# Mutating a minibinder against the chemotaxis protein CheW

Target, CheW from a Rhodospirillales bacterium (possibly one domain of the protein): MTERNALVATDAARPPAHGLEQEYVTMTVGGHWFGVPVLKVQDVLGHQRVAQVPLASPIISGSINLRGRIVTVIDLHRRLRLPPSDKPGMNVVVECKGELYSLMIDSVGEVTSLLMERFEPLPTTMDALWRSVADGVFRLDGSLLIILDIEKLLDGDAFASVHVT

Starting minibinder, 65 residues: SDDDFPPILVLRDGDDQYLLWKKGDIVKVFFNGKKIGEIPLEEIKNLSRDEILERAKKVLEKYLQ

The two are predicted to dock like this:
Amino acid sequence: MTERNALVATDAARPPAHGLEQEYVTMTVGGHWFGVPVLKVQDVLGHQRVAQVPLASPIISGSINLRGRIVTVIDLHRRLRLPPSDKPGMNVVVECKGELYSLMIDSVGEVTSLLMERFEPLPTTMDALWRSVADGVFRLDGSLLIILDIEKLLDGDAFASVHVT
Amino acid sequence: SDDDFPPILVLRDGDDQYLLWKKGDIVKVFFNGKKIGEIPLEEIKNLSRDEILERAKKVLEKYLQ
């Protein structure tokens, strides 16, 4: 939660772009900064009461009804093996393969435009689980913004029991 | 109320995405990922989602002039 202003430092006086830019919504989970492409975001919600899903993976917090559609809520603390949050979470809703998922996170940060020439490969020292669900990183004023790959984050055996049962 | 306006509000009009990012007393407006303008928070904080969408569309009209 430390440097929201650092992630937005370029907003007021950004020089003309010299390459391809990409827009991201930033968020925090367990004191770490993550980003998802703006165009992947379907909604941003405050705290939601979730309906429990029996026999679901511990990563699934439950479901919510968003304007008539069922949205599976993913606890990103658990998905990323971070300690549990002590605060009500916020929700970033994304679509993956025609289904809606809510990424339950600590806080929503900002919308930021970043030059893709500054996009870096994941550090080899990064936790292996995180490397399996991320695309790369941006280095922003001493902080690391980790770009999540939504399909990898929501893919795989971690959610198989929800879809089968 | 003032606390009820979210830090980011996403509005959809068909295939188009309008994303509104609250920063202090202003709201930055993005159309399909591109910043197109700003709206004072006071102007929209008490409006319905439909009214906010119509206001965002006016930002786009001005941007395209």
């Amino acid at each position: 939660m430390t440097e929201r202003n650092a992630l937005v430092a370029t907003d007021a006086a950004r020089p003309p772009a010299h390459g391809l830019e990409q827009e991201y919504v930033t968020m925090t989970v367990g004191g770490h900064w993550f980003g998802v492409p703006v165009l992947k975001v379907q909604d941003v919600l405050g705290h939601q009461r979730v309906a429990q899903v029996p026999l679901a993976s511990p990563i699934i917090s439950g479901s919510i009804n968003l304007r008539g559609r069922i949205v599976t809520v993913i606890d990103l603390h658990r998905r990323l093996r971070l300690p549990p949050s002590d605060k009500p979470g916020m929700n970033v809703v994304v679509e993956c393969k025609g289904e809606l998922y809510s990424l339950m996170i600590d806080s929503v940060g900002e919308v930021t435009s970043l030059l893709m020439e500054r996009f870096e490969p994941l550090p080899t020292t990064m936790d292996a689980l995180w490397r399996s669900v991320a695309d790369g990183v941006f280095r922003l004023d001493g902080s690391l913004l980790i770009i999540l790959d939504i399909e990898k984050l929501l893919d795989g055996d971690a959610f198989a029991s929800v879809h089968v049962t | 109320s003032d606390d009820d306006f979210p830090p980011i509000l996403v509005l959809r009009d068909g295939d188009d995405q309008y994303l509104l990012w609250k920063k202090g007393d202003i709201v930055k407006v993005f159309f399909n990922g591109k910043k197109i303008g700003e709206i004072p928070l006071e102007e929209i904080k008490n409006l319905s989602r439909d009214e906010i969408l119509e206001r965002a569309k006016k930002v786009l009209e001005k941007y395209l002039q």

The site lay mostly on the target's strands, where a cluster of valines was bordered by polar and acidic residues. On the binder's first strand, I8 rested against target V25, V44 and V108, and V10 against target Q42 and D43, while binder P7, in the preceding loop, met target M90. On the second strand, Q17 hydrogen-bonded to the backbone of target V38 and V41, and W21 lay across target E110 and V111. F30, on the third strand, also touched target V111. Binder R49, in a helix, sat near the like charge of target R67.

All structures and binding outcomes here were computed, and none were measured. Each mutant carried one binder mutation and was compared with the baseline, the best design up to that point.

## 1. W21->S

Owing to W21->S, the predicted complex became much stronger. The tryptophan on the second strand had covered target E110 and V111. Serine still touched V111 and added a hydrogen bond to its backbone. Nearby, binder L19 reached target V38, binder K23 settled against target E110, and binder K28 formed a salt bridge with that glutamate. Removing the bulky ring probably let the binder's sheet sit closer to the target strand. This mutant became the baseline.

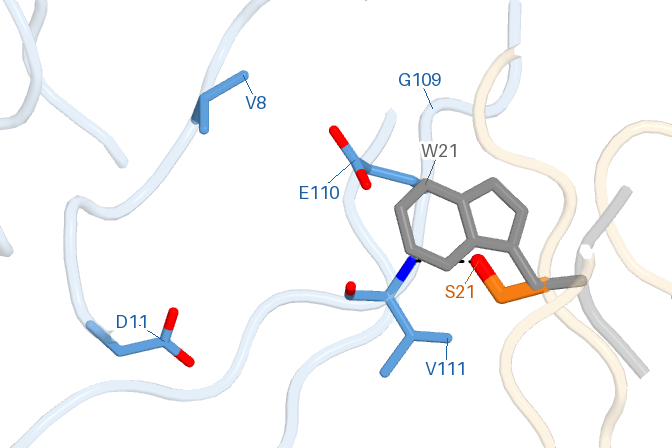
W21->S near target G109, E110 and V111, with the old side chain in gray, the new one in orange and target residues in blue. In every panel, a dashed line is a polar contact in that particular model; some don't hold up in repeat predictions, and the text doesn't count them.

## 2. F30->Q

Introducing F30->Q gave a large decline in predicted binding. The phenylalanine on the third strand had leaned on target E23 and V111. Glutamine hydrogen-bonded to E23 but left V111. Binder S21 lost its hydrogen bond, binder K23 and K28 lost their contacts with target E110, and binder R49 again approached target R67. An exposed polar bond was apparently a poor trade for a ring covering a valine. The baseline was kept.

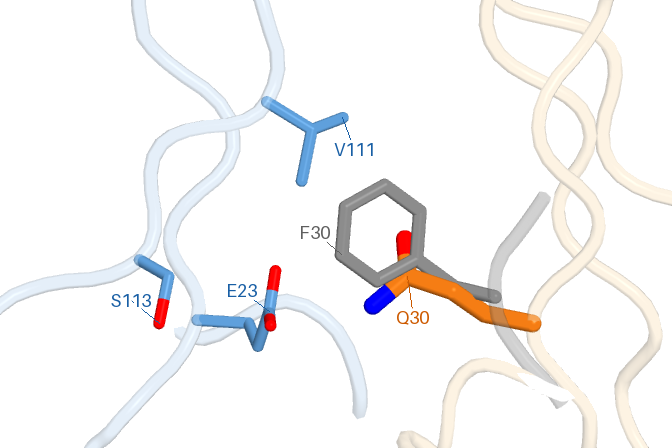
F30->Q beside target E23, V111 and S113.

## 3. I8->E

With I8->E applied, binding was predicted to be greatly reduced. The isoleucine had nestled among target V25, V44, V108 and V111. The mutant could not be placed on the target reliably, so its contacts were unknown. Burying a carboxylate among valines would strip away its water without supplying a partner, a likely reason for the loss. I8 stayed.

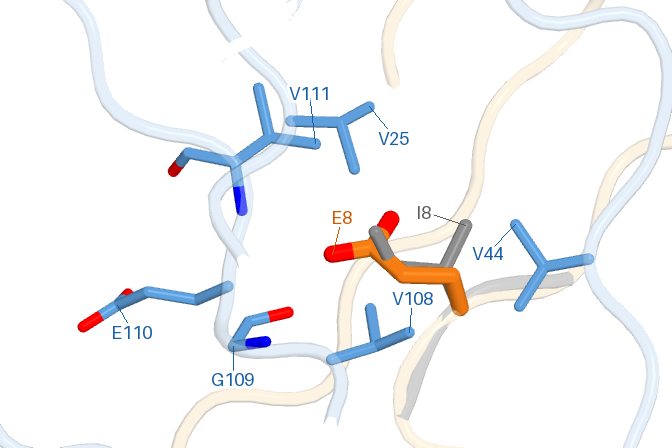
I8->E laid onto the earlier design's pose, among target V25, V44, V108 and V111.

## 4. P7->L

Per the model, P7->L lowered affinity sharply. The loop proline had sat against target M90, which leucine only grazed, and the binder shifted. Binder V10 and Q17 picked up contacts with target V41 and L39, respectively, but binder I8 left target V108 and binder S21 let go of target V111. Binder R49 also neared target R67. Proline restricts the backbone, and that stiffness may have helped align the first strand. The mutation was dropped.

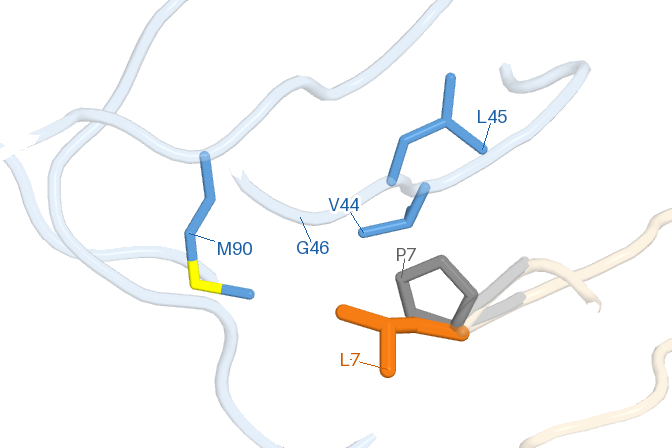
P7->L near target V44 and M90, with the old binder laid onto the new pose.

## 5. K22->R

After K22->R, the predicted complex stayed about as strong as before. Although on the second strand, the lysine made only glancing contact with target E110, and so did arginine. Exchanging one long, positive side chain for another at the rim changed little, and the baseline kept K22.

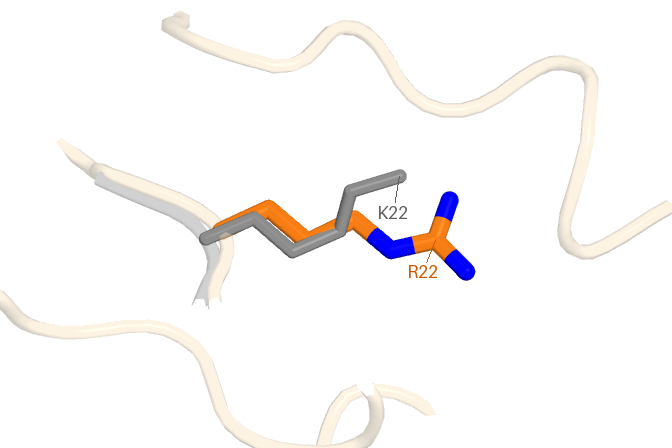
K22->R, with no target residue close enough to be drawn.

## 6. S21->Y

Introducing S21->Y brought a steep fall in predicted binding. Tyrosine lay over target E110 and V111, much as tryptophan had, and the serine's hydrogen bond to the V111 backbone disappeared. Binder K23 lost its contact with E110, and binder K28 lost both its salt bridge and its own hydrogen bond to the V111 backbone. Binder R12 gained a bond to the backbone of target Q42, but this did not compensate. Both aromatic residues seemed to obstruct the close polar contacts that serine allowed, and S21 was retained.

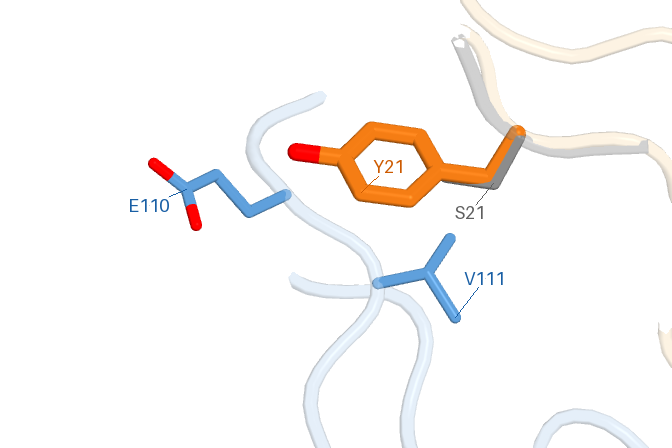
S21->Y beside target E110 and V111, with the old binder laid onto the new pose.

## 7. L19->E

With L19->E applied, binding was expected to be reduced. The leucine on the second strand had bridged target V38 and V111. Glutamate reached only V38, although binder I8 gained a contact with target E110. A charged group was probably a poor match for this nonpolar surface, and the baseline was unchanged.

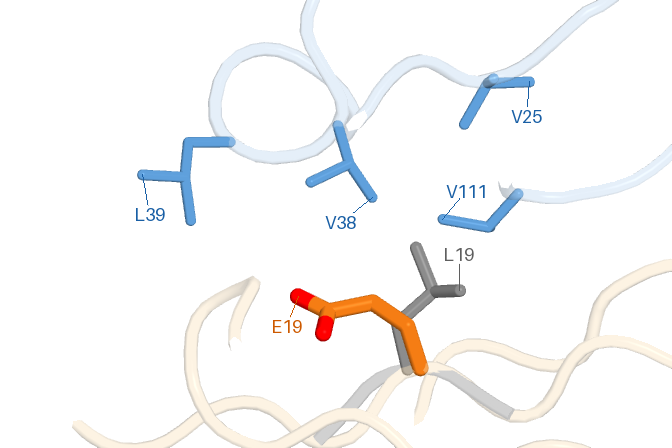
L19->E near target V25, V38, L39 and V111.

## 8. K22->D

Per the model, K22->D lowered affinity for the target. Aspartate, like lysine, scarcely reached target E110, so direct contacts did not explain the result. Reversing the charge near an acidic part of the target may have added longer-range repulsion. The mutant was set aside.

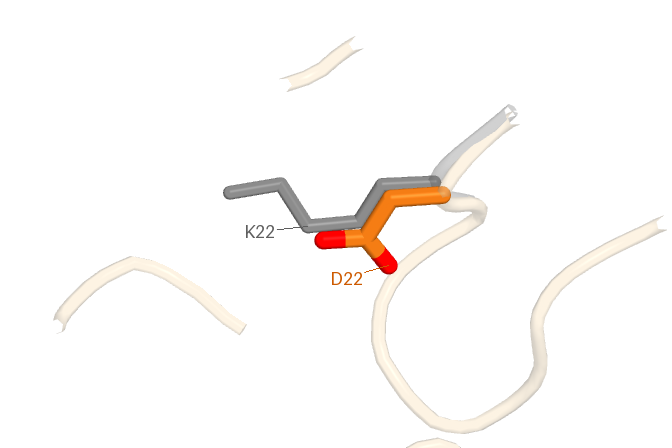
K22->D, with no target residue near enough to appear.

## 9. K22->E

Owing to K22->E, the modelled complex weakened. Contact with target E110 was again marginal before and after. Since both acids did worse while arginine matched lysine, charge seemed to matter more here than shape. K22 remained.

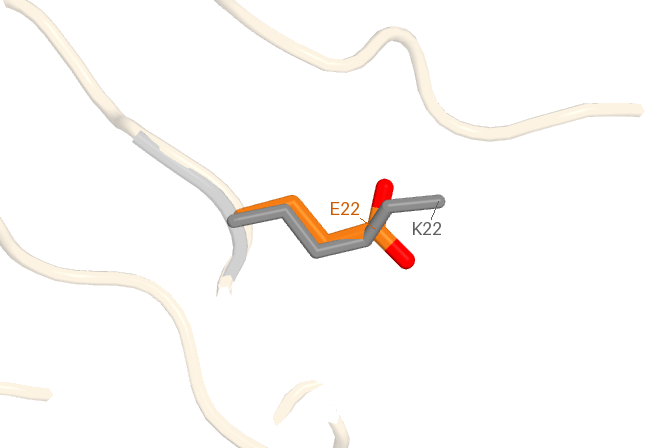
K22->E, with no target residue within drawing range.

## 10. I8->V

Introducing I8->V gave an improvement in predicted binding. Valine kept the isoleucine's contacts with target V44 and V108 but gave up V25 and V111, while neighboring binder P7 now reached V108. Valine is still nonpolar and well suited to a strand, and being one carbon smaller may have let the strand seat more comfortably. This mutant became the baseline, carrying V8 and S21.

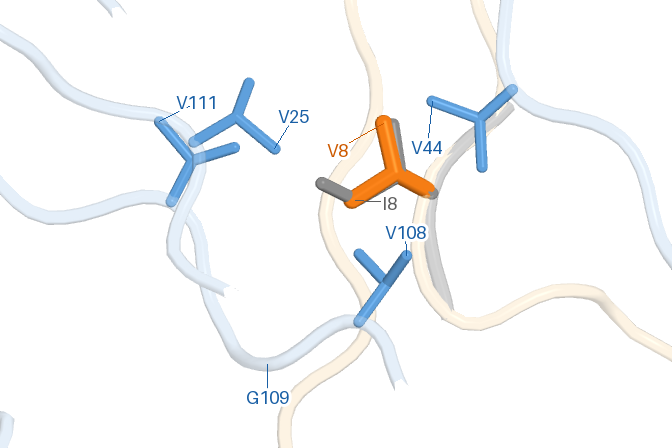
I8->V among target V25, V44, V108 and V111.

## 11. F30->Y

With F30->Y applied, predicted binding was essentially maintained. Tyrosine rested on target E23 and V111 just as phenylalanine had. Taken with the glutamine mutant, this suggested that the ring was the useful feature and the added hydroxyl mattered little. The baseline kept F30.

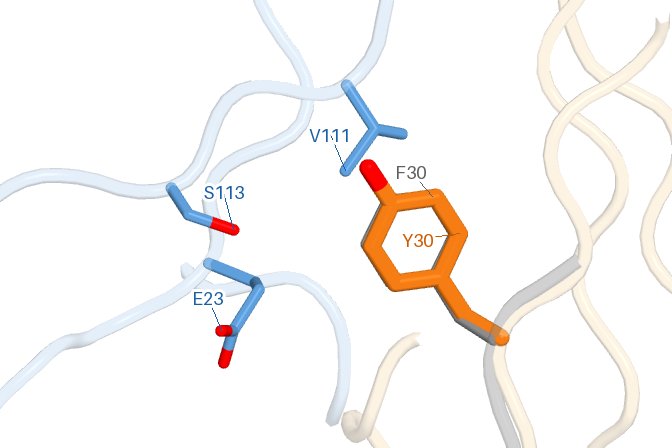
F30->Y beside target E23, V111 and S113.

## 12. P7->R

Per the model, P7->R reduced affinity. Proline had by now been fitting against both target M90 and V108. Arginine exchanged that packing for a hydrogen bond to the V108 backbone, and binder K23 gained a salt bridge with target E110. As with leucine, a longer and more flexible residue apparently could not stand in for the compact ring. P7 stayed.

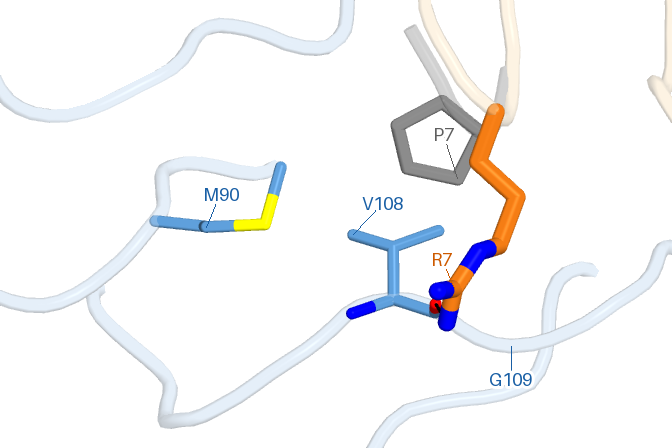
P7->R near target M90, V108 and G109.

## 13. K23->W

Owing to K23->W, the predicted complex lost strength. The lysine on the second strand had lain along target E110. Tryptophan hydrogen-bonded to that glutamate instead, but carried no positive charge, which probably made it the poorer partner. The mutation was not kept.

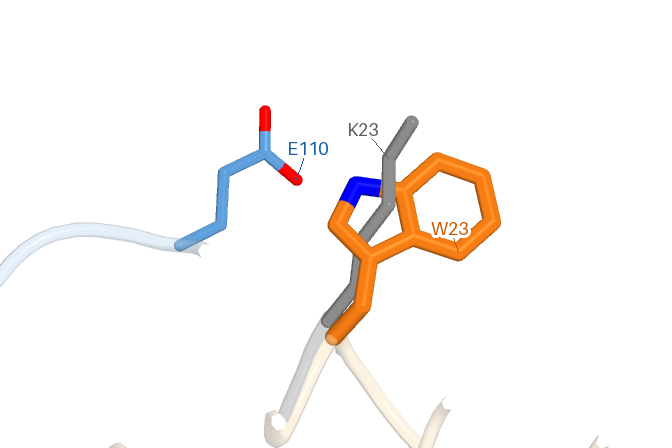
K23->W next to target E110.

## 14. V10->A

Introducing V10->A raised predicted binding. The valine on the first strand had pressed on target Q42 and D43, whereas alanine touched only D43. Binder V8 extended its contacts to target E110 and V111, though binder K23 no longer packed against E110. Less bulk facing this polar stretch may have let V8 settle deeper. This mutant became the baseline, carrying V8, A10 and S21.

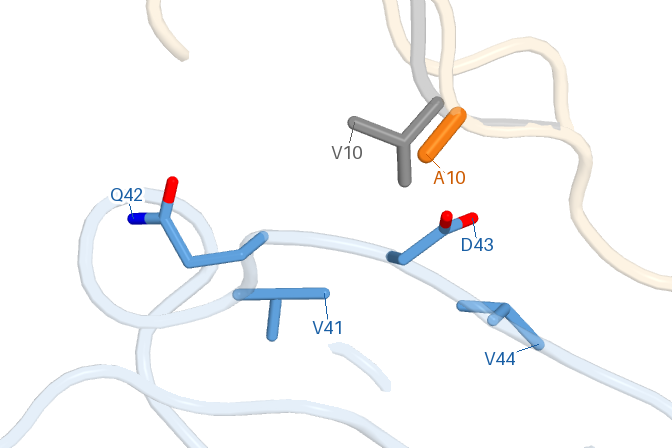
V10->A opposite target V41, Q42, D43 and V44.

## 15. V8->A

With V8->A applied, binding was predicted to be greatly reduced. Valine had touched target V44, V108, E110 and V111, and alanine held on to V44 alone. Binder K23 regained its packing against E110, to little avail. Position 8 appeared to have an optimal size, with isoleucine a little large and alanine too small to fill the space. V8 was retained.

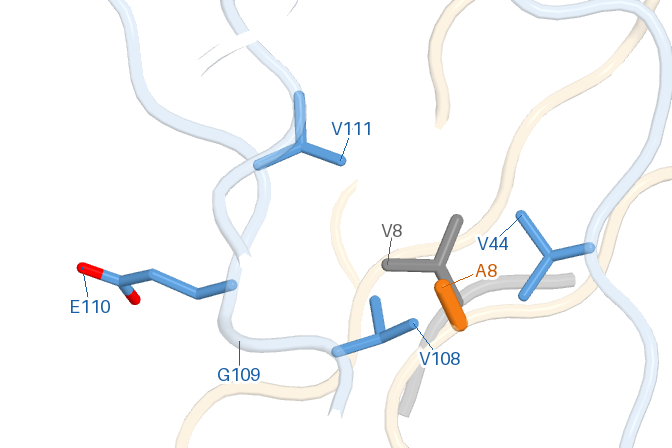
V8->A among target V44, V108, E110 and V111.

## 16. L19->E

Per the model, L19->E on the current baseline lowered affinity sharply. Leucine had still spanned target V38 and V111, and this time glutamate left no trustworthy bound arrangement to inspect. The penalty was larger than in mutant 7, perhaps because an interface with V8 and A10 had less room for a charge among the valines. L19 stayed.

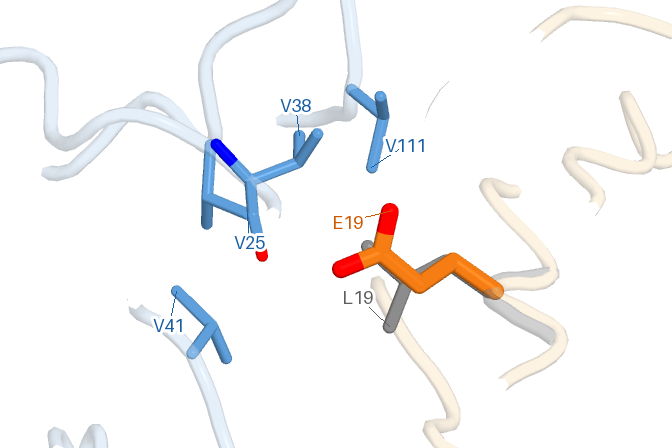
L19->E laid onto the earlier design's pose, near target V25, V38, V41 and V111.

## 17. K28->R

After K28->R, the modelled complex held about as well as before. The lysine on the third strand had made a salt bridge with target E110 and a hydrogen bond to the backbone of target V111. Arginine kept the hydrogen bond and the positive charge but lost the bridge, suggesting that this particular ion pair was dispensable. The baseline kept K28.

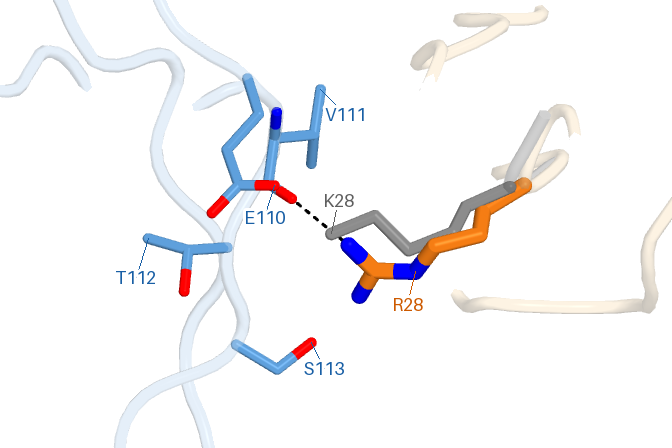
K28->R beside target E110, V111, T112 and S113.

## 18. K23->R

Introducing K23->R produced no real shift in predicted binding. In this baseline the lysine formed a salt bridge with target E110, and arginine did the same. Set against the tryptophan mutant, this pointed to positive charge as the useful property. K23 remained.

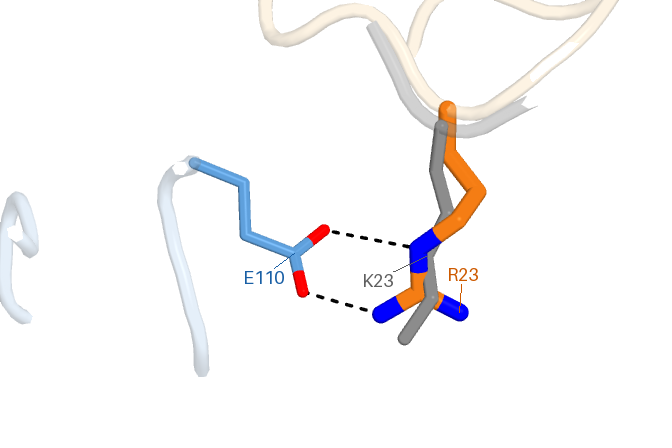
K23->R next to target E110.

## The final design

The best design was mutant 14, which combined W21->S, I8->V and V10->A. It was predicted to bind far better than the starting design, and its interface was modelled with confidence.

Final sequence: SDDDFPPVLALRDGDDQYLLSKKGDIVKVFFNGKKIGEIPLEEIKNLSRDEILERAKKVLEKYLQ

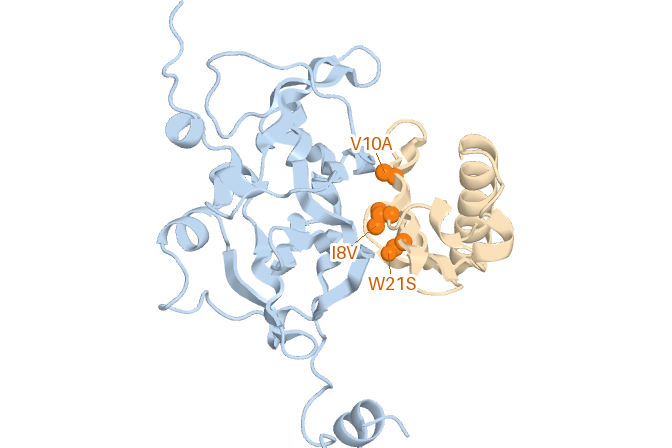
The whole final complex, with the target in pale blue, the binder in pale orange and the side chains that differ from the start as orange spheres.

## What the target wants from a binder

The predictions favored a close-fitting sheet over the target's valines. Binder position 8 did best with valine against target V44, V108 and V111. Leucine at 19 covered target V38 and V111, an aromatic ring at 30 covered target E23 and V111, and proline at 7 fitted against target M90 and V108.

Small side chains were favored at binder position 10, facing target D43, and at 21, where serine hydrogen-bonded to the target V111 backbone. Around target E110, lysine and arginine served about equally at binder positions 22, 23 and 28. Binder R12 and Q17 added hydrogen bonds to target Q42 and to the backbone of target V38 and V41, respectively, though neither was mutated.

The predictions disfavored acids at binder positions 8, 19 and 22, aromatic bulk at 21 and 23, leucine or arginine at 7, and shrinking 8 to alanine. At 7 and 30, a new hydrogen bond did not make up for lost nonpolar packing.